Designing an antibody against a DUF465 protein

The target is a DUF465 domain-containing protein from Azospirillum: MTDMLSKSDQTELEALKARLEAALAGGDDVLTEAEIDRLGELRARERARILAIAQQRQQREAVRGVDRIKLALQRAQRRA

The starting antibody Fv, numbered sequentially along each chain: VH: QVQLQESGPGLVAPSQSLSITCTVSGFSLRYYFMNWVRQPPGKGLEWLGMIFGSSRISYNSALKSRLSISKDNSKSQVFLKMNSLHTDDTARYYCARSSFLNDAYWGQGTTLTVSS VL: DIVLTQSPASLSASVGETVTITCRASGNIGNFLAWYQQKQGKSPQLLVYYASKLADGVPSRFSGSGSGTQYSLKINSLQPDDFGSYYCQHDLENPYTFGGGTKLEIK

A model of the two together, with the target as the first chain:
């Protein structure tokens, strides 16, 4: 089963990102190694979700092209 | 202030191993993706691998059997090791920082020549 | 592995011209594409990330566009400092492959 970015995962990701930004602005070791590894994992899940959305859009564009072909064929048949 | 400096052996014989160190300053290594990239003379860029955190290490699949990437956060150092060198491994080797914040900083690179 | 094919491999243009460089991916990369500039003798520098977002300090005459498998970098009103090599890179999960590069030369 493909891991999806759950609502709780999204909340945790945004919280860890905010802590990371704060650490970078003030310097130094606010996040543990475990939290950094967790951030990496959540980022991977977020990117997988973004890619899945992009793939769905690509599929809809392909279907739209087929619909245009069907319309063109219907117009040709009416002229005949 | 952000600085990355690669250092390595310069010249190595075929079949030997390469070790290159990237020493960084002006940032805490812990929080960033660290990448290795090489460029043969007159040719394009080739991504070698990346390390983030303690367990997230990725390698170029064509080179994975010969590559090892590690780091020491306390020394602000990232390490690249490549075994079984061939003359085609002659290149400038870069380390590069990237982040969730979509910045990127590159070292000046260090030249490796593999020649007998 | 995703393969990125850049075109053209080389391009000659004059100062003030507008040029477009393309990058085609062998599979959908969900806008996880960056553009880098490398001036002769220098390290690469990030221009664009996430297909269309300009990195800090990059002039607005640079722009990225595209989606899915087709991406472009456009440079308006070429300046002398813009000549060099350009690389696309996808940063979808491993491996983070570069395109073959485009050398932009002064005409």
């Amino acid at each position: 089963m493909t891991d999806m970015l759950s609502k709780s995962d999204q909340t945790e990701l945004e919280a860890l990102k905010a802590r990371l930004e704060a650490a970078l602005a003030g310097g130094d070791d606010v996040l543990t190694e475990a939290e950094i590894d967790r951030l990496g994992e959540l980022r991977a899940r977020e990117r997988a979700r973004i890619l899945a959305i992009a793939q769905q859009r690509q599929q809809r564009e392909a279907v739209r092209g087929v619909d245009r072909i069907k319309l063109a064929l219907q117009r040709a048949q009416r002229r005949a | 202030q952000v600085q990355l400096q690669e250092s390595g052996p310069g010249l190595v014989a075929p079949s030997q191993s390469l070790s290159i160190t990237c020493t960084v300053s002006g940032f805490s290594l812990r929080y960033y993706f660290m990448n290795w990239v090489r460029q043969p003379p007159g040719k394009g860029l080739e991504w070698l691998g990346m390390i983030f955190g303690s367990s997230r290490i990725s390698y170029n699949s064509a080179l994975k059997s010969r590559l090892s990437i590690s780091k020491d956060n306390s020394k602000s150092q990232v390490f690249l090791k490549m075994n079984s060198l061939h003359t085609d491994d002659t290149a400038r080797y870069y380390c590069a920082r990237s982040s969730f914040l979509n910045d990127a900083y590159w070292g000046q690179g260090t030249t490796l020549t593999v020649s007998s | 592995d995703i393969v990125l094919t850049q075109s053209p491999a080389s391009l000659s243009a004059s100062v003030g011209e507008t040029v477009t460089i393309t990058c085609r991916a062998s599979g959908n990369i969900g806008n996880f594409l960056a553009w880098y500039q490398q001036k002769q003798g220098k390290s690469p520098q990030l221009l664009v990330y996430y297909a269309s977002k300009l990195a800090d300090g990059v002039p607005s005459r640079f722009s990225g566009s595209g989606s899915g498998t087709q991406y472009s970098l456009k440079i308006n009103s070429l300046q002398p400092d813009d000549f060099g090599s350009y690389y696309c890179q996808h940063d979808l999960e491993n491996p983070y492959t570069f395109g073959g590069g485009t050398k932009l030369e002064i005409k």

Every structure here, and every gain, loss or lack of change, is computed rather than measured.

What happens with arginine in place of VH Ser54, a CDR-H2 residue that hydrogen-bonds to the target's Glu33 and Asp37? Predicted binding stays about the same. The arginine rests against both acids and forms a salt bridge with Asp37, but the hydrogen bond to Glu33 goes, so the trade is probably even. The starting design remains the current lead.

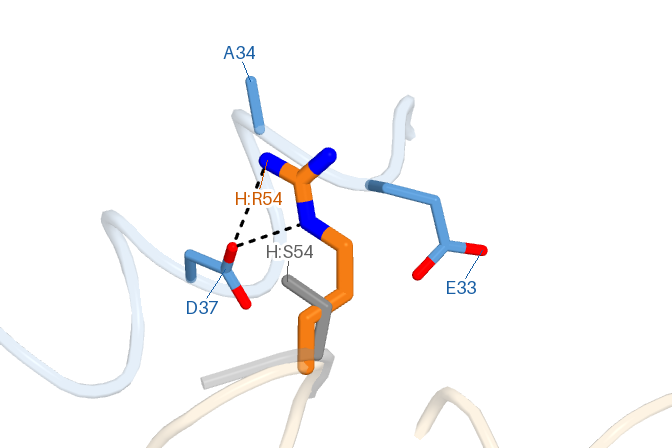
Arginine in place of VH Ser54 near target Glu33 and Asp37, with the old side chain gray, the new one orange and the target blue. Here and below, any dashes link polar atoms that lie close in one sampled model; some don't hold up in repeat predictions, and the text doesn't count them.

In CDR-H3, VH Phe100 lies against the target's Leu20, Leu39 and Arg43, so how does leucine do in its place? Affinity is expected to hold steady. Leucine reaches the same residues, suggesting that a greasy side chain serves here without being aromatic. Ties like this are not carried forward.

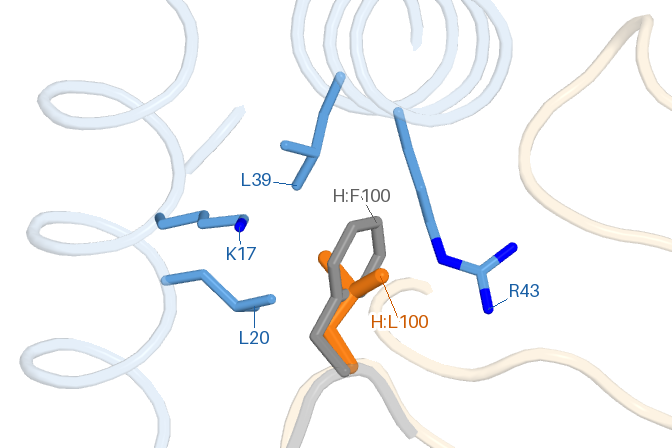
Leucine in place of VH Phe100, with target Leu20, Leu39 and Arg43.

What about arginine in place of VH Tyr31, whose ring in CDR-H1 sits among the target's Leu20, Ala23, Leu24 and Ile36? This mutation is predicted to impair binding severely. No reliable bound arrangement emerges, so the new contacts are unknown, but a flexible, charged side chain is probably a poor substitute for a ring on so hydrophobic a patch.

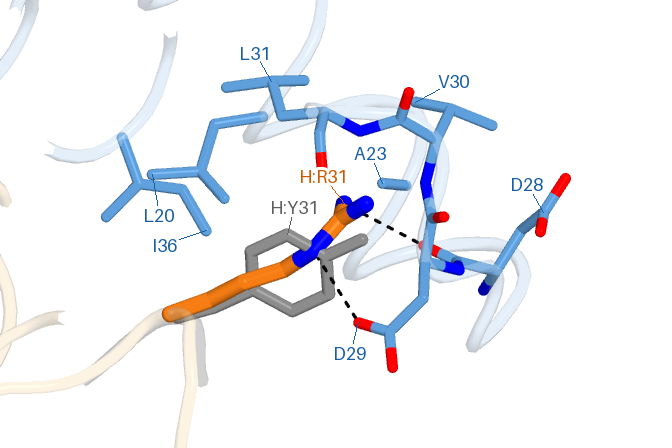
Arginine in place of VH Tyr31, with target Leu20, Ala23 and Ile36.

Nearby, VH Phe33 leans on the target's Arg43; what follows from asparagine in its place? The design is expected to reduce affinity sharply, and the complex cannot be modelled with confidence. An aromatic face can pair well with arginine and may also support the neighboring loops, and a small polar amide would plausibly do neither.

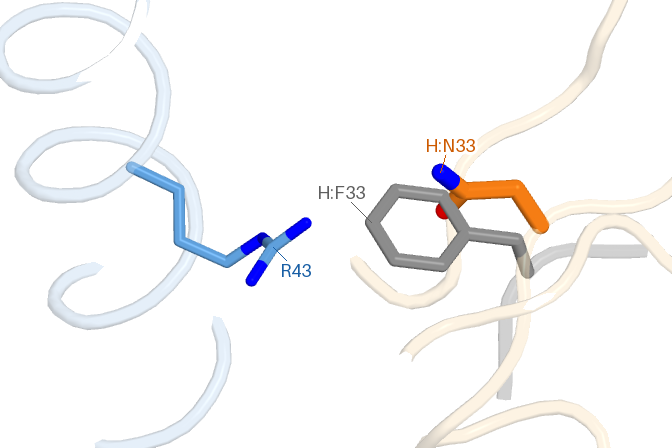
Asparagine in place of VH Phe33, with target Arg43.

In CDR-L3, VL Asp91 meets the target's Arg47 through a salt bridge and a backbone hydrogen bond. What does lysine in its place do? It is predicted to diminish binding greatly. The backbone bond survives, but the salt bridge is gone, and VH Tyr31 slips off the target's Ala23. The likely trouble is a positive charge facing another positive charge.

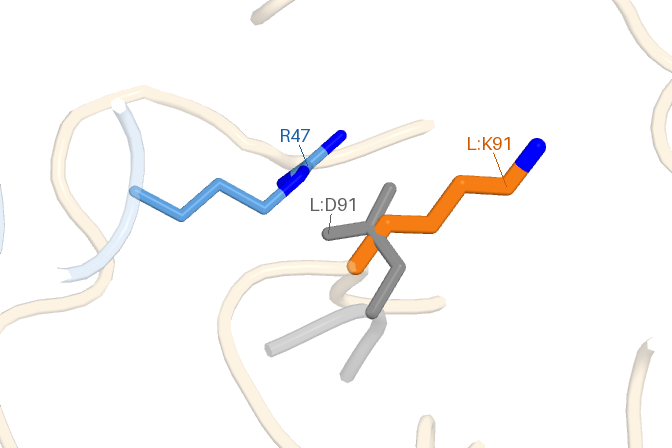
Lysine in place of VL Asp91, with target Arg47.

How does the design respond to arginine in place of VL Gly30, which in CDR-L1 only grazes the target's Ile50, Leu51 and Ala54? A large drop in affinity is expected. The arginine finds Ile50 but also comes close to the target's Arg57, and VL Asn28 loses its hydrogen bond to the target's Gln58. Repulsion between the arginines probably outweighs the contacts gained elsewhere.

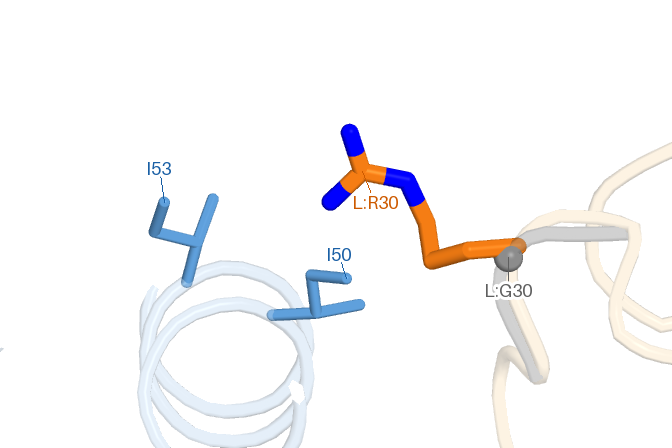
Arginine in place of VL Gly30, with target Ile50 and Ile53 and the old binder laid onto the new pose.

VH Gly53, in CDR-H2, just brushes the target's Glu33, Ile36 and Asp37. What comes of alanine in its place? Adding this methyl group is predicted to impair binding badly, and no trustworthy pose is found. The glycine's faint contacts do not explain the loss. Perhaps there is no room, or the loop needs a backbone shape that glycine adopts most easily.

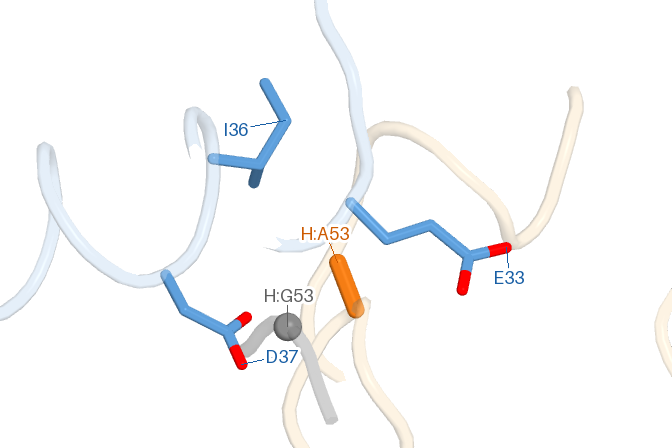
Alanine in place of VH Gly53, with target Glu33, Ile36 and Asp37.

And isoleucine in place of VL Gly30, beside the target's Ile50, Leu51 and Ala54? Modelled affinity hardly moves. Isoleucine settles against Ile50 and Leu51, while VL Phe32 lets go of Ile50 and VL Asn28 loses its bond to the target's Gln58. Since a bulky side chain can fit, arginine's penalty here more likely comes from its charge and reach.

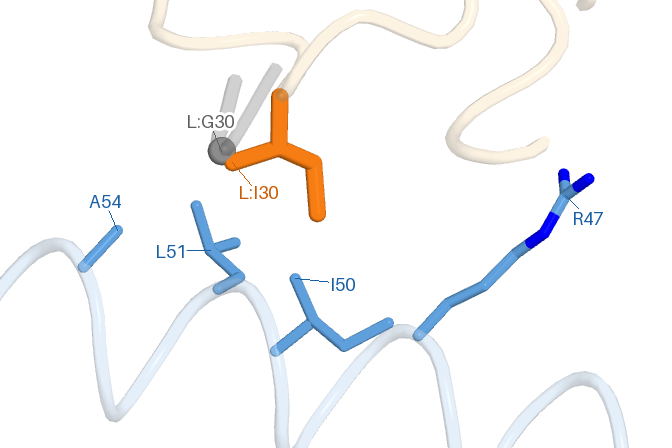
Isoleucine in place of VL Gly30, with target Ile50, Leu51 and Ala54.

VH Arg56 lies over the target's Gly40 and forms a salt bridge with its Glu41. What is the effect of threonine in its place? Binding is predicted to be essentially unchanged. The short threonine hardly reaches the target, while VH Phe52 picks up the target's Leu39 and VL Asp91 pairs with its Arg43. The lost bridge seems either to be worth little or to be offset.

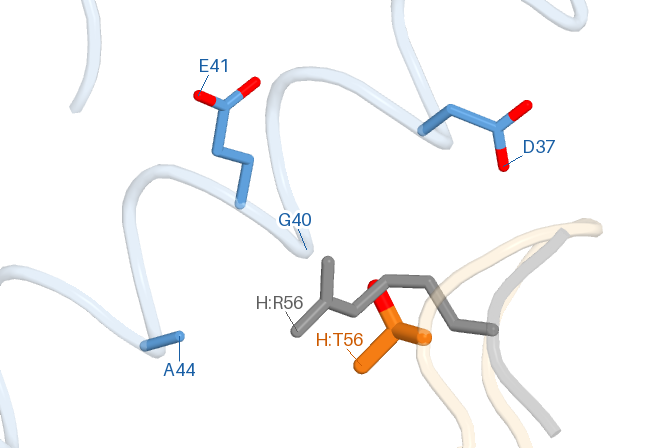
Threonine in place of VH Arg56, with target Asp37, Gly40 and Glu41.

What if tyrosine stands in place of VH Phe100, against the target's Leu20, Leu39 and Arg43? The expected affinity is much as before. Tyrosine trades Leu39 for the target's Lys17 and hydrogen-bonds to its Glu46, but VH Arg30 loses a salt bridge to the target's Glu33. The gains and losses appear to cancel.

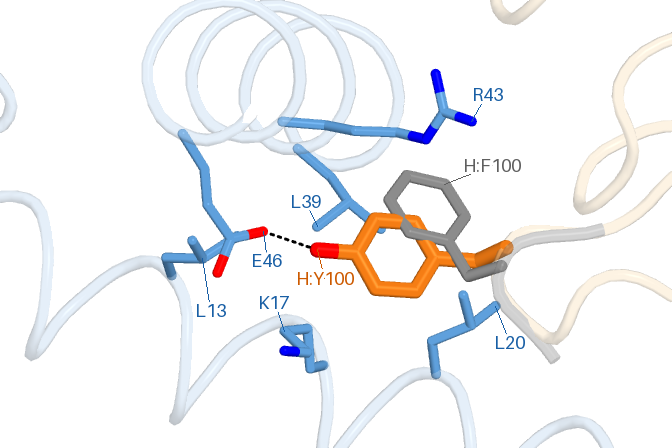
Tyrosine in place of VH Phe100, with target Lys17, Leu20, Arg43 and Glu46.

How does phenylalanine fare in place of VH Tyr31, on the target's Leu20, Ala23, Leu24 and Ile36? The prediction is a tie with the current lead. The ring keeps both leucines and Ile36, exchanging Ala23 for the target's Asp29. Taken with the arginine result, this suggests that the hydrophobic ring matters and the hydroxyl is dispensable.

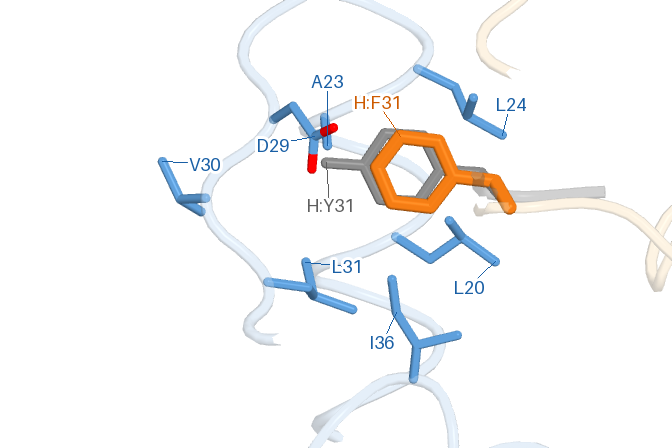
Phenylalanine in place of VH Tyr31, with target Leu20, Leu24, Asp29 and Ile36.

VL Phe32, in CDR-L1, covers the target's Arg47 and Ile50. Where does aspartate in its place leave the design? Predicted binding is about level. The ring's packing disappears, but aspartate forms a salt bridge with Arg47, and VL Asp91 gains one with the target's Arg43. Evidently a ring or a negative charge can serve beside these arginines.

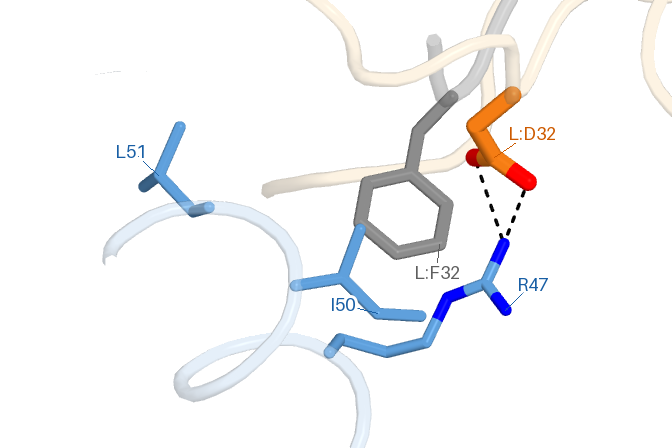
Aspartate in place of VL Phe32, with target Arg47, Ile50 and Leu51.

What about valine in place of VL Glu93, a CDR-L3 residue with no stable contact to the target? This mutation is predicted to boost binding, and the design becomes the current lead. Valine nestles against the target's Arg47 and Leu51, VL Leu92 reaches the target's Ile50, and VL Tyr96 hydrogen-bonds to its Arg43, though a few contacts elsewhere lapse. The gain probably comes from replacing an unpaired charge with a compact hydrophobic group that suits leucine and the arginine's hydrocarbon stem.

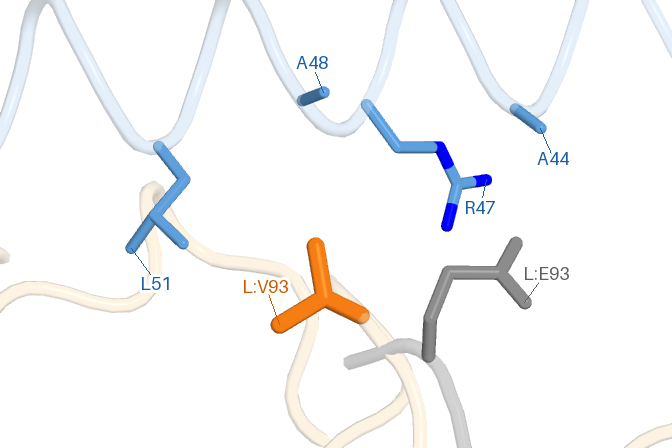
Valine in place of VL Glu93, with target Arg47 and Leu51.

With VL Val93 carried forward, what does threonine do in place of VH Ser55, which skims the target's Asp37? No clear change in affinity is expected. Threonine sits more snugly on Asp37 and VL Leu92 gains a backbone hydrogen bond to the target's Arg47, but these additions seem to count for little. Serine stays.

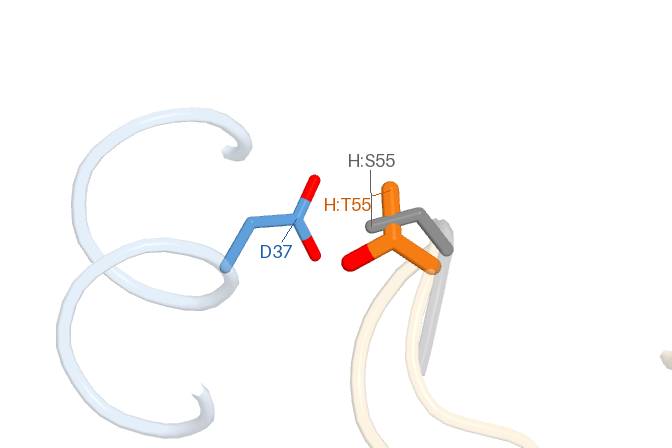
Threonine in place of VH Ser55, with target Asp37.

Back in CDR-H1, VH Tyr32 rests on the target's Leu24, so what happens with valine in its place? The design is expected to enhance affinity and takes over as the current lead. Valine keeps the Leu24 contact, VH Arg97 now joins it there, and VH Tyr31 regains the target's Ala23, although VH Asn73 loses a hydrogen bond to the target's Glu33. The smaller side chain may let its neighbors close in around this hydrophobic patch.

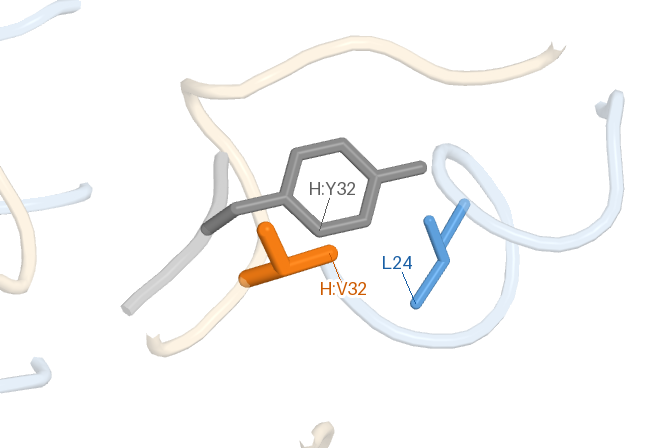
Valine in place of VH Tyr32, with target Leu24.

With both valines present, VH Phe100 touches the target's Lys17, Leu20, Glu21, Leu39 and Arg43. How does leucine in its place do now? Once again, predicted binding barely shifts. Leucine gives up Leu39 and Arg43, but VH Phe52 takes over Leu39, which may cushion the loss. Phenylalanine is retained.

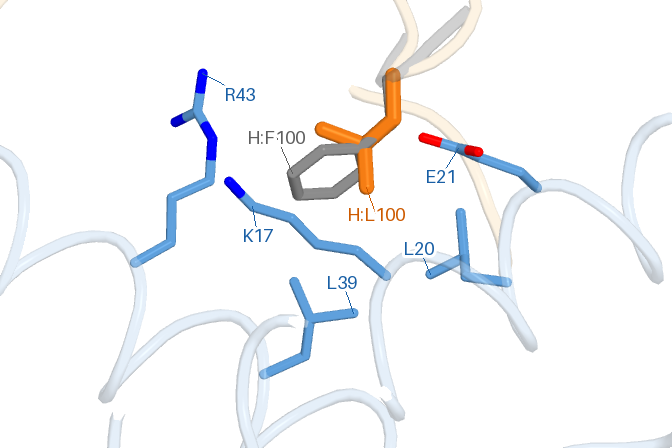
Leucine in place of VH Phe100, with target Lys17, Leu20 and Glu21.

In the current lead, VH Arg56 lies on the target's Gly40 and hydrogen-bonds to its backbone. What results from asparagine in its place? Affinity is expected to stay comparable, and the mutation is not kept. Asparagine remains over Gly40 and bonds instead to the backbone of the target's Asp37. As with threonine, the positive charge appears unnecessary.

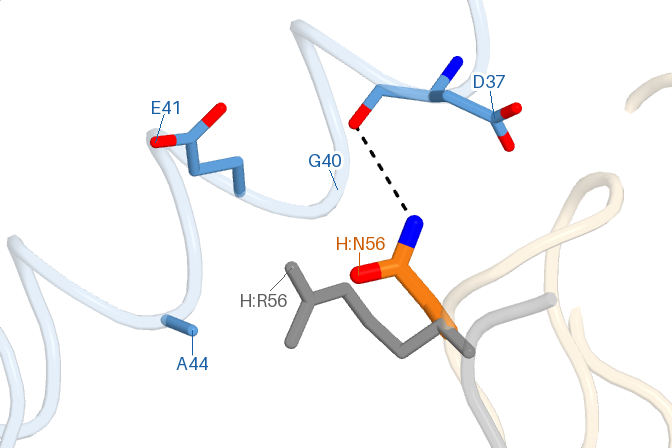
Asparagine in place of VH Arg56, with target Asp37, Gly40 and Glu41.

The best design overall carries valine in place of VL Glu93 and valine in place of VH Tyr32. It has a confidently modelled interface and is predicted to improve binding greatly over the start.

Its sequence is: VH: QVQLQESGPGLVAPSQSLSITCTVSGFSLRYVFMNWVRQPPGKGLEWLGMIFGSSRISYNSALKSRLSISKDNSKSQVFLKMNSLHTDDTARYYCARSSFLNDAYWGQGTTLTVSS VL: DIVLTQSPASLSASVGETVTITCRASGNIGNFLAWYQQKQGKSPQLLVYYASKLADGVPSRFSGSGSGTQYSLKINSLQPDDFGSYYCQHDLVNPYTFGGGTKLEIK

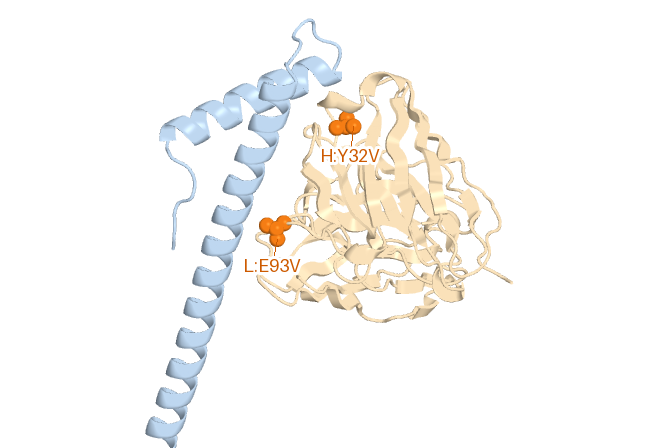
The final complex, with the target pale blue, the binder pale orange and the side chains that differ from the start as orange spheres.

So what does this target want from a binder? The predictions favor hydrophobic cover on two patches. Around the target's Leu20, Ala23, Leu24 and Ile36, they favor an aromatic ring at VH 31 and a compact valine at VH 32, with phenylalanine, leucine or tyrosine at VH 100. Around the target's Arg47, Ile50 and Leu51, they favor valine at VL 93 beside VL Leu92, with phenylalanine or aspartate at VL 32. They also favor keeping VH Phe33 against the target's Arg43, glycine at VH 53 and aspartate at VL 91, while VH 54, 55 and 56 accept the polar alternatives tried.

The changes to avoid, by these predictions, are a positive charge at VL 91 or VL 30 near the target's arginines, arginine on the hydrophobic patch at VH 31, a small polar residue at VH 33, and even an added methyl group at VH 53.